Engineer: The target is the CopG-like domain-containing DNA-binding protein from Archaeoglobus veneficus: MPKKRGDRKQETVSIRLPEELIREIERIIDEHPELGYVSVPEFVREAVRDYILYLRSLERESAESSTEQPQ

The starting antibody Fv, numbered sequentially along each chain, is: VH: EVQLVESGGGLVQPGGSLRLSCAASGFTISSFMMHWVRQAPGKGLEWVAATLVSLGSTTYADSVKGRFTISADTSKNTAYLQMNSLRAEDTAVYYCARSSWSRGGAFDYWGQGTLVTVSS VL: DIQMTQSPSSLSASVGDRVTITCRASQSVGLRLAWYQQKPGKAPKLLIYSVASLESGVPSRFSGSRSGTDFTLTISSLQPEDFATYYCQQTLDGYTFGQGTKVEIK

Folding the sequences together gives this model.
């Protein structure tokens, strides 16, 4: 990963995920072409954004879990 | 059986006010987001407002901000839309609907709608 | 704000036709996309949530898919009861609807 700050828009970091989780994601992508995922990283980025936006929608000061929290 | 029943629609003059009610049965509104959606005659659907009932948080479409207020009374299992400073372009059938995060935020149940006509 | 551009605005089709309706989101909405059917004088009815999940009681001739920010509703073999107006909706931020597609008998 680059640590040098030449352009903030291009900085990324790597995150390790358990192999079992990766295999689950791969199975979902393979079994559901209608969902339109092209890669595991894309899947992860969308899932994280979706969860962040969900938490923000619960009001930024006091986010509380709803009964519909994903299992 | 889940049901949503809107009431309070009617004829009102421009600049007037009206309060709509959405009585829910078959579920507890505090477990859901409640929404108002309107449809002008011959036109498409326009989302108006939402409340996450458990937290009392609200969001509004830009077209109604500052004029409309969504609220809920959990003891009556009812959501409301207070509409102030009404304009002719607010003329529409107003639907209430519910949503939840676990169903993608989709509106799985809707009321039958109540007509609001804003005319001189 | 996320804009949903739905096309076509109307179409004519015969019973048995394959019908496709598309929506484009102005930015990524992930899987937060739903489809509704509305008949004259009635409230909208949920058909599909989360891009491709069929709501209970919806016939399997309805299907949904995504490619990037483009979403497609497909009716594999149009039936007489399917003549209606269809709306897409993003539910990620602000709950915006497309403008609708009226499916009429040819």
């Amino acid at each position: 990963m680059p640590k040098k700050r030449g352009d903030r828009k291009q900085e990324t970091v790597s995150i390790r995920l358990p192999e079992e989780l990766i295999r689950e994601i791969e199975r979902i992508i393979d079994e559901h072409p209608e969902l339109g995922y092209v890669s595991v990283p894309e899947f992860v980025r969308e899932a994280v954004r979706d969860y962040i936006l969900y938490l923000r929608s619960l009001e930024r000061e006091s986010a509380e879990s709803s009964t519909e929290q994903p299992q | 059986e889940v049901q949503l029943v809107e009431s309070g629609g009617g004829l009102v003059q421009p600049g007037g006010s009206l309060r709509l009610s959405c009585a829910a049965s078959g579920f507890t509104i505090s477990s859901f987001m409640m929404h108002w959606v309107r449809q002008a005659p011959g036109k498409g659907l326009e989302w108006v407002a939402a409340t996450l009932v458990s937290l009392g948080s609200t969001t509004y479409a830009d077209s109604v901000k500052g004029r409309f207020t969504i609220s809920a009374d959990t003891s009556k299992n009812t959501a409301y839309l207070q509409m102030n400073s009404l304009r002719a372009e607010d003329t529409a059938v107003y639907y209430c609907a519910r949503s939840s995060w676990s169903r993608g935020g989709a509106f799985d149940y809707w009321g039958q709608g109540t007509l609001v006509t804003v005319s001189s | 704000d996320i804009q949903m551009t739905q096309s076509p605005s109307s179409l004519s089709a015969s019973v048995g036709d394959r019908v496709t309706i598309t929506c484009r989101a102005s930015q990524s909405v992930g899987l937060r996309l739903a489809w509704y059917q509305q008949k004259p004088g009635k409230a909208p009815k949920l058909l599909i949530y989360s891009v491709a999940s069929l709501e209970s009681g919806v016939p399997s001739r309805f299907s949904g898919s995504r490619s990037g920010t483009d979403f497609t509703l497909t009716i594999s073999s149009l039936q007489p009861e399917d003549f209606a107006t269809y709306y897409c909706q993003q539910t990620l931020d602000g709950y915006t609807f497309g403008q609708g597609t009226k499916v009429e008998i040819k």

Analyst: Every structure and outcome here reflects how a prediction sees the interface, and none comes from a laboratory measurement.

Engineer: How do VH S31F in CDR-H1, VH S57H in CDR-H2 and VL S28P in CDR-L1 affect recognition of the target?

Analyst: Predicted recognition suffers, and the variant has no reliable placement. VH Ser31 has no stable contact and VH Ser57 only grazes the target's Ser57, but VL Ser28 hydrogen-bonds to target Arg49 through both backbone and side chain. Proline lacks a hydroxyl and a backbone NH, making it the likeliest cause, though it isn't tested alone.

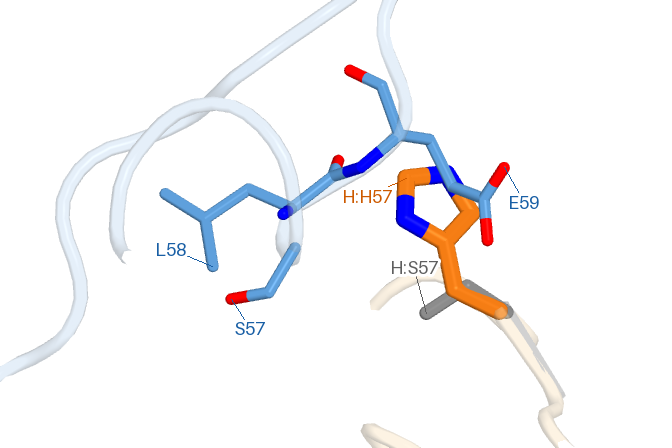
VH S57H overlaid on the earlier complex near target Ser57, Leu58 and Glu59, with the old side chain gray, the new one orange and target residues blue. Only one of the repeated predictions is pictured each time, with dashes for its possible hydrogen bonds; a bond that most other predictions lack is treated as absent in the text.

Engineer: Do VH F32Y in CDR-H1 and VH L55V in CDR-H2 impair binding?

Analyst: No, predicted binding improves, and both edits carry forward. Neither aromatic at VH 32 holds a contact. VH Leu55 rests against target Leu58, whereas the shorter valine only brushes target Ser57 and Arg60. The binder shifts: VL Ala52 leaves target Glu34, while VH Trp101 gains a hydrogen bond to target Asp50 and packing against Leu53. That better seating of the tryptophan may explain the gain.

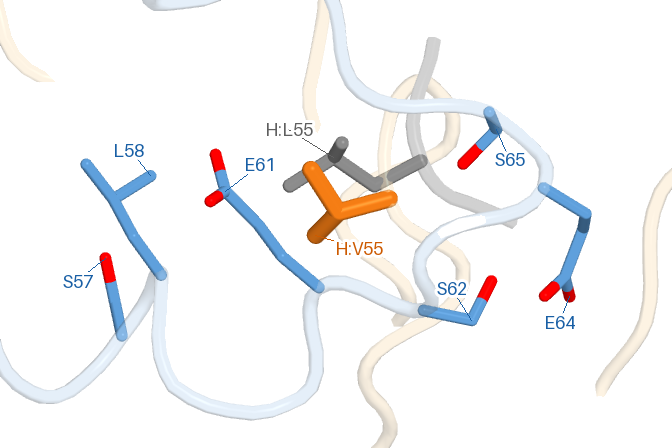
VH L55V near target Ser57, Leu58 and Glu61.

Engineer: True or false: VH W101L in CDR-H3 with VL G30S in CDR-L1 strengthens binding.

Analyst: False; predicted binding gets much weaker. VH Trp101 lies against target Asp50, Leu53 and Tyr54 and hydrogen-bonds to Asp50. Leucine, smaller and without the ring NH, keeps only Tyr54. VL Gly30 skims target Glu46 and Arg49, and serine presses against Glu46. The binder moves, and VL Ser28 loses a hydrogen bond to target Arg49, so either edit could contribute.

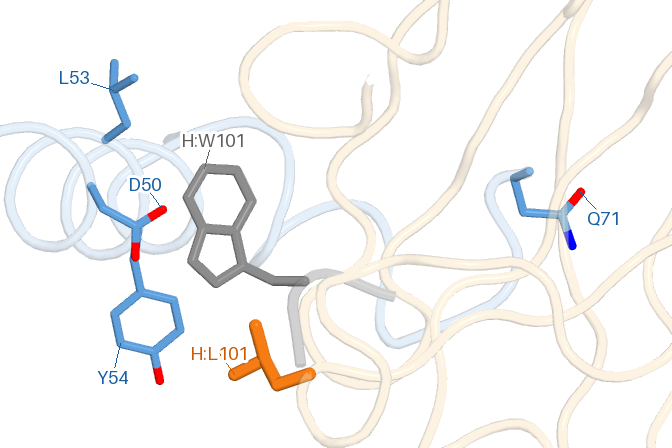
VH W101L with target Asp50, Leu53, Tyr54 and Gln71.

Engineer: Is binding lost with VH S102R in CDR-H3 and VL S50Q in CDR-L2?

Analyst: Yes, predicted binding declines sharply, with no dependable arrangement of the complex. VH Ser102 has no lasting contact and VL Ser50 only grazes target Leu35, so the contacts don't explain it.

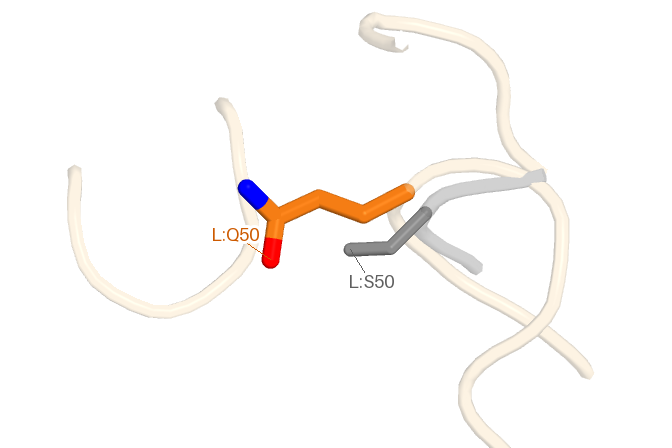
VL S50Q, with no target residue near enough to be drawn.

Engineer: Do VL R32N in CDR-L1 and VL S50R give better affinity than the best design so far?

Analyst: No, far poorer predicted affinity, and the docking becomes uncertain. VL Arg32 forms a salt bridge with target Asp50, which short, neutral asparagine cannot replace. Arginine at VL 50 also brings bulk and charge near the target's hydrophobic Leu35, which may add to the loss.

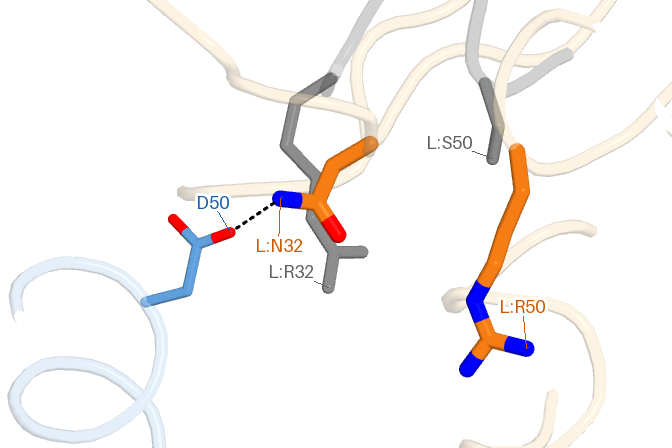
VL R32N and VL S50R with target Asp50.

Engineer: Gain, loss or no change from VH V55I, VL S28N and VL S50N?

Analyst: A large predicted loss, without a trustworthy binding position. Each edit enlarges a side chain: VH Val55 near target Ser57 and Arg60, VL Ser50 near target Leu35, and VL Ser28, whose bonding to target Arg49 may need serine's short reach. Their effects can't be separated.

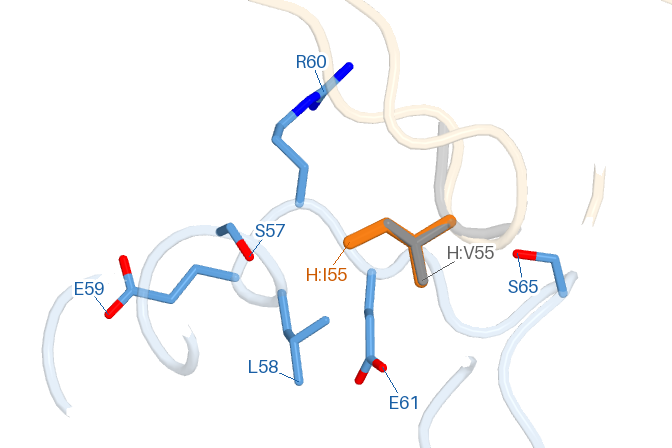
VH V55I overlaid on the earlier complex near target Ser57, Leu58 and Arg60.

Engineer: What do VH V55R and VH S57Q do to recognition?

Analyst: Recognition is predicted to suffer. The binder shifts, and VH Arg55 lies against target Leu58 and hydrogen-bonds to its backbone, more than valine manages. But VH Ser57 bonds to the backbone of target Ser57 and rests on Arg60, while glutamine merely brushes target Arg56 and Ser57. The new contacts apparently don't repay the lost ones.

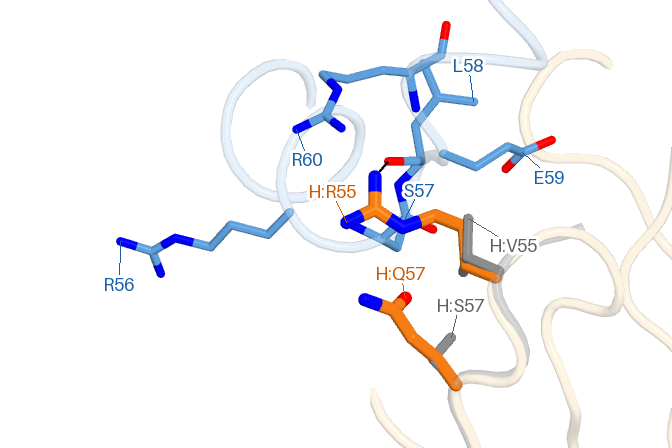
VH V55R and VH S57Q, with the earlier binder overlaid on the new complex, near target Arg56, Ser57, Leu58 and Arg60.

Engineer: Do VH S102P and VL L31P, in CDR-L1, impair binding?

Analyst: Yes, predicted binding is badly impaired, and no convincing complex emerges. VH Ser102 holds no contact, but VL Leu31 nestles against target Leu35 and Tyr37. Proline probably covers that hydrophobic patch poorly, and either proline could distort its loop.

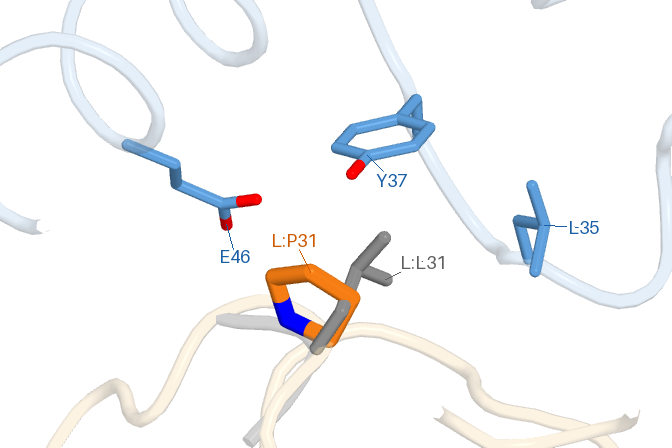
VL L31P with target Leu35, Tyr37 and Glu46.

Engineer: True or false: VH S100G in CDR-H3 with VL R32F strengthens binding.

Analyst: False; it is predicted to be much weaker, with the binder's position unresolved. Phenylalanine offers target Asp50 no positive charge, so a second replacement of VL Arg32 accompanies a steep drop. VH Ser100 has no stable contact, though glycine might loosen the loop bearing VH Trp101.

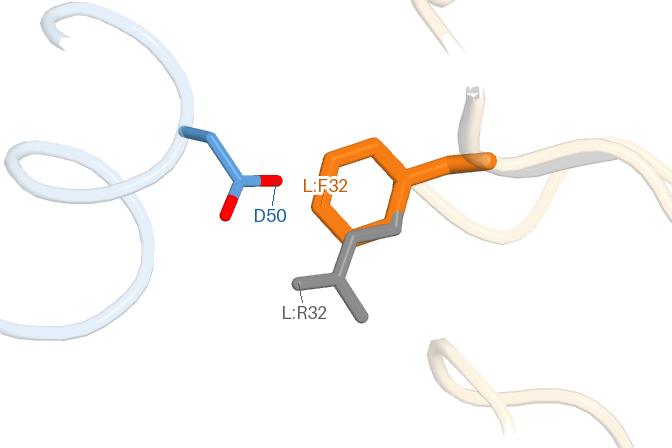
VL R32F overlaid on the earlier complex beside target Asp50.

Engineer: Is binding lost with VH S100L, VL L31I and, in CDR-L3, VL D93L?

Analyst: No, the prediction is a gain, and all three edits stay. VL Ile31 keeps leucine's contact with target Tyr37 but gives up Leu35, and VL Ala52 returns to target Glu34. VH 100 and VL 93 make no firm contact before or after, so the contacts explain little of the gain.

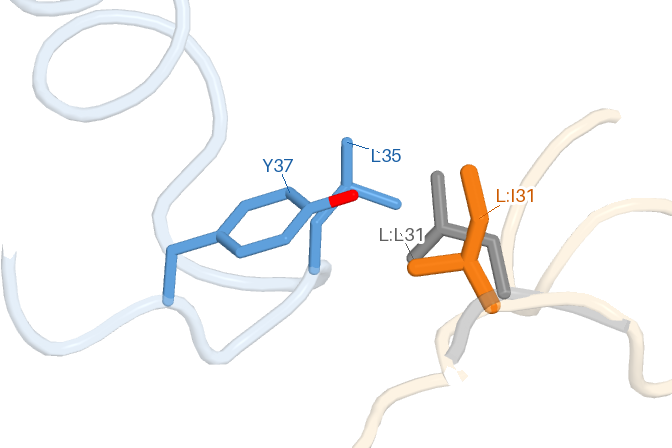
VL L31I with target Leu35 and Tyr37.

Engineer: Do VL S28E and VL G30D give better affinity than the best design so far?

Analyst: No, expected affinity is far poorer, and no placement is reliable. Glutamate might seem a natural partner for target Arg49, but it replaces a serine already bonded there. Aspartate at VL 30 brings negative charge close to target Glu46, where glycine has no side chain, so repulsion or crowding is plausible.

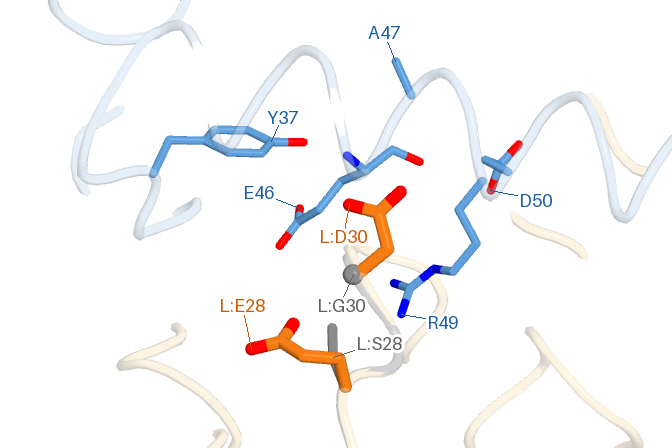
VL S28E and VL G30D overlaid on the earlier complex near target Glu46, Arg49 and Asp50.

Engineer: Gain, loss or no change from VH V55E, VL S28Q and VL G30T?

Analyst: A predicted loss. VH Val55 by now has a backbone hydrogen bond to target Arg60, whereas glutamate only skims target Leu58. VL Gln28 keeps the backbone bond to target Arg49 but loses serine's side-chain bond. As the binder shifts, VL Thr30 meets target Glu46 and VL Arg32 settles against Asp50, seemingly too little to offset the missing bonds.

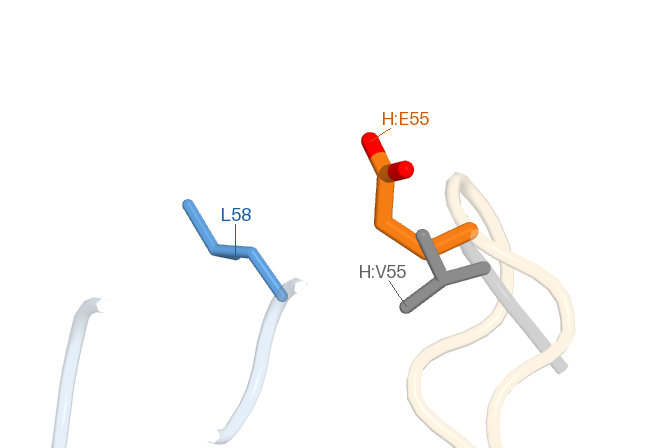
VH V55E beside target Leu58.

Engineer: How is recognition affected by VH L52Y in CDR-H2 and VL A52T in CDR-L2?

Analyst: Predicted recognition suffers greatly, leaving the docking in doubt. VH Leu52 rests against target Leu58 and VL Ala52 against target Glu34. Both replacements are larger and carry a hydroxyl, so either may crowd an existing contact.

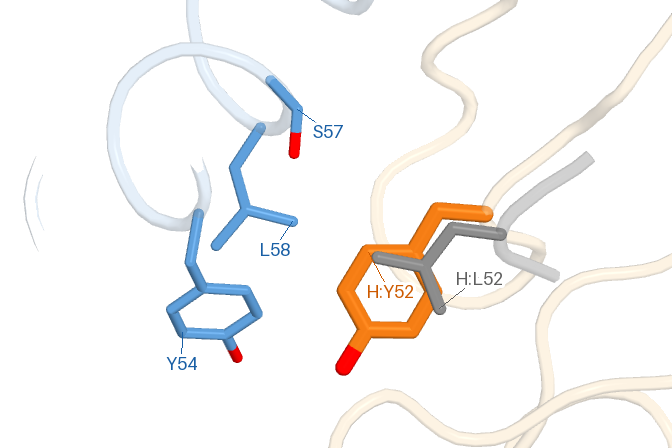
VH L52Y with target Tyr54, Ser57 and Leu58.

Engineer: Do VH V55S and VH S102E impair binding?

Analyst: No; predicted binding is left about the same, and neither edit is kept. VH Ser55 retains valine's backbone bond to target Arg60, adds a hydrogen bond to the backbone of target Ser57 and lies against Leu58. VH Glu102, like serine, holds no contact. Extra contacts don't guarantee a better design.

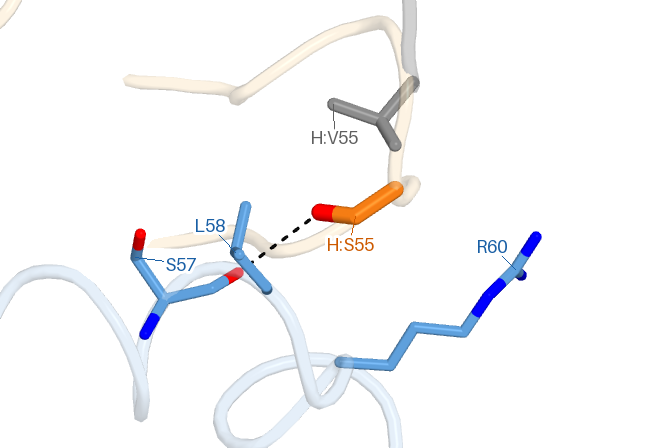
VH V55S with target Ser57, Leu58 and Arg60.

Engineer: True or false: VH T59K in CDR-H2 with VL T91V in CDR-L3 strengthens binding.

Analyst: True, predicted binding improves, and both edits carry forward. Neither threonine has a stable contact. The long VH Lys59 reaches the backbone of target Glu68 with a hydrogen bond, and VL Val91 grazes target Pro70. VL Leu93 now meets target Leu53, although VH Ser57 loses its bond to the backbone of target Ser57. Engaging the target's tail may be what helps.

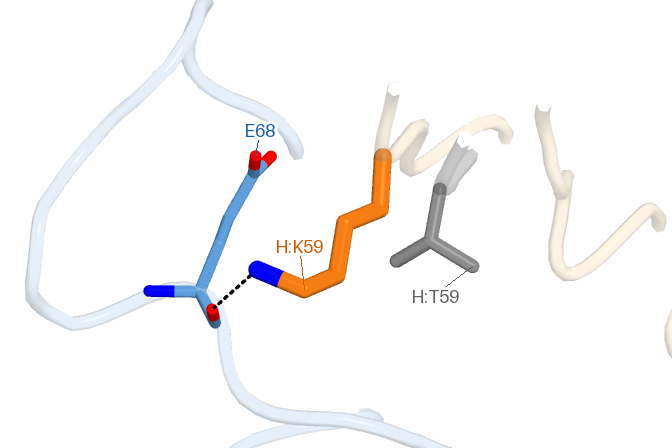
VH T59K with target Glu68.

Engineer: Is binding lost with VH K59A, VL V51L in CDR-L2 and VL L92I in CDR-L3?

Analyst: Yes, predicted binding declines. Alanine at VH 59 cannot reach target Glu68. VL Leu51 keeps valine's contact with target Leu35, while VL Ile92 keeps Leu53 but trades Arg49 for Asp50. VH Trp101 also loses its bond to target Asp50, and VL Ile31 and Ala52 part from target Tyr37 and Glu34, suggesting that even conservative edits can unsettle neighbouring contacts.

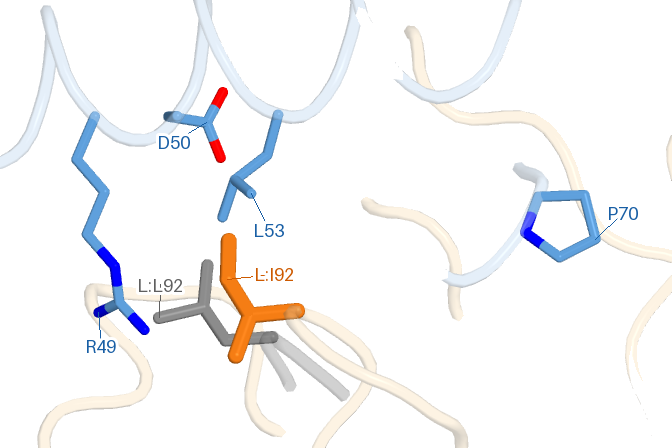
VL L92I with target Arg49, Asp50, Leu53 and Pro70.

Engineer: Which design is best overall?

Analyst: The one from round fifteen, carrying VH F32Y, L55V, T59K and S100L with VL L31I, T91V and D93L. It is predicted to bind far better than the start, with moderate confidence in its interface: VH: EVQLVESGGGLVQPGGSLRLSCAASGFTISSYMMHWVRQAPGKGLEWVAATLVSVGSTKYADSVKGRFTISADTSKNTAYLQMNSLRAEDTAVYYCARSLWSRGGAFDYWGQGTLVTVSS VL: DIQMTQSPSSLSASVGDRVTITCRASQSVGIRLAWYQQKPGKAPKLLIYSVASLESGVPSRFSGSRSGTDFTLTISSLQPEDFATYYCQQVLLGYTFGQGTKVEIK

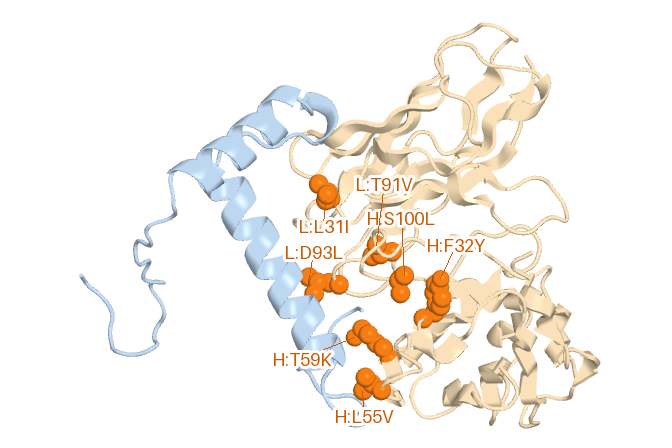
The final complex, with the target pale blue, the binder pale orange and side chains that differ from the start as orange spheres.

Engineer: What does this target want from a binder?

Analyst: Every round combines edits, so preferences at single positions are inferences. The predictions favor a grip on the target's helix around Asp50: a large aromatic hydrogen-bond donor, VH Trp101, across Asp50, Leu53 and Tyr54; a positive partner, VL Arg32, for Asp50; and a small hydroxyl, VL Ser28, for Arg49.

Around that, they favor aliphatic side chains: VL Leu92 and Leu93 on target Leu53, VL Ile31 on Tyr37, VL Val51 on Leu35 and VL Ala52 on Glu34. The unedited framework residue VL Arg66 binds the target's backbone at Glu34 and Leu35 and pairs with Glu46. VH 55 does best with compact valine or serine near target Leu58. On the target's tail, VH Lys59 reaches Glu68, VL Tyr95 meets Pro70 and Gln71, and VH Met33 and Leu52 lie against Gln71.

The predictions argue against replacing VH Trp101, VL Arg32 or VL Ser28, enlarging VL Gly30 or Ser50, putting long charged side chains at VH 55, and introducing proline into the contacting loops.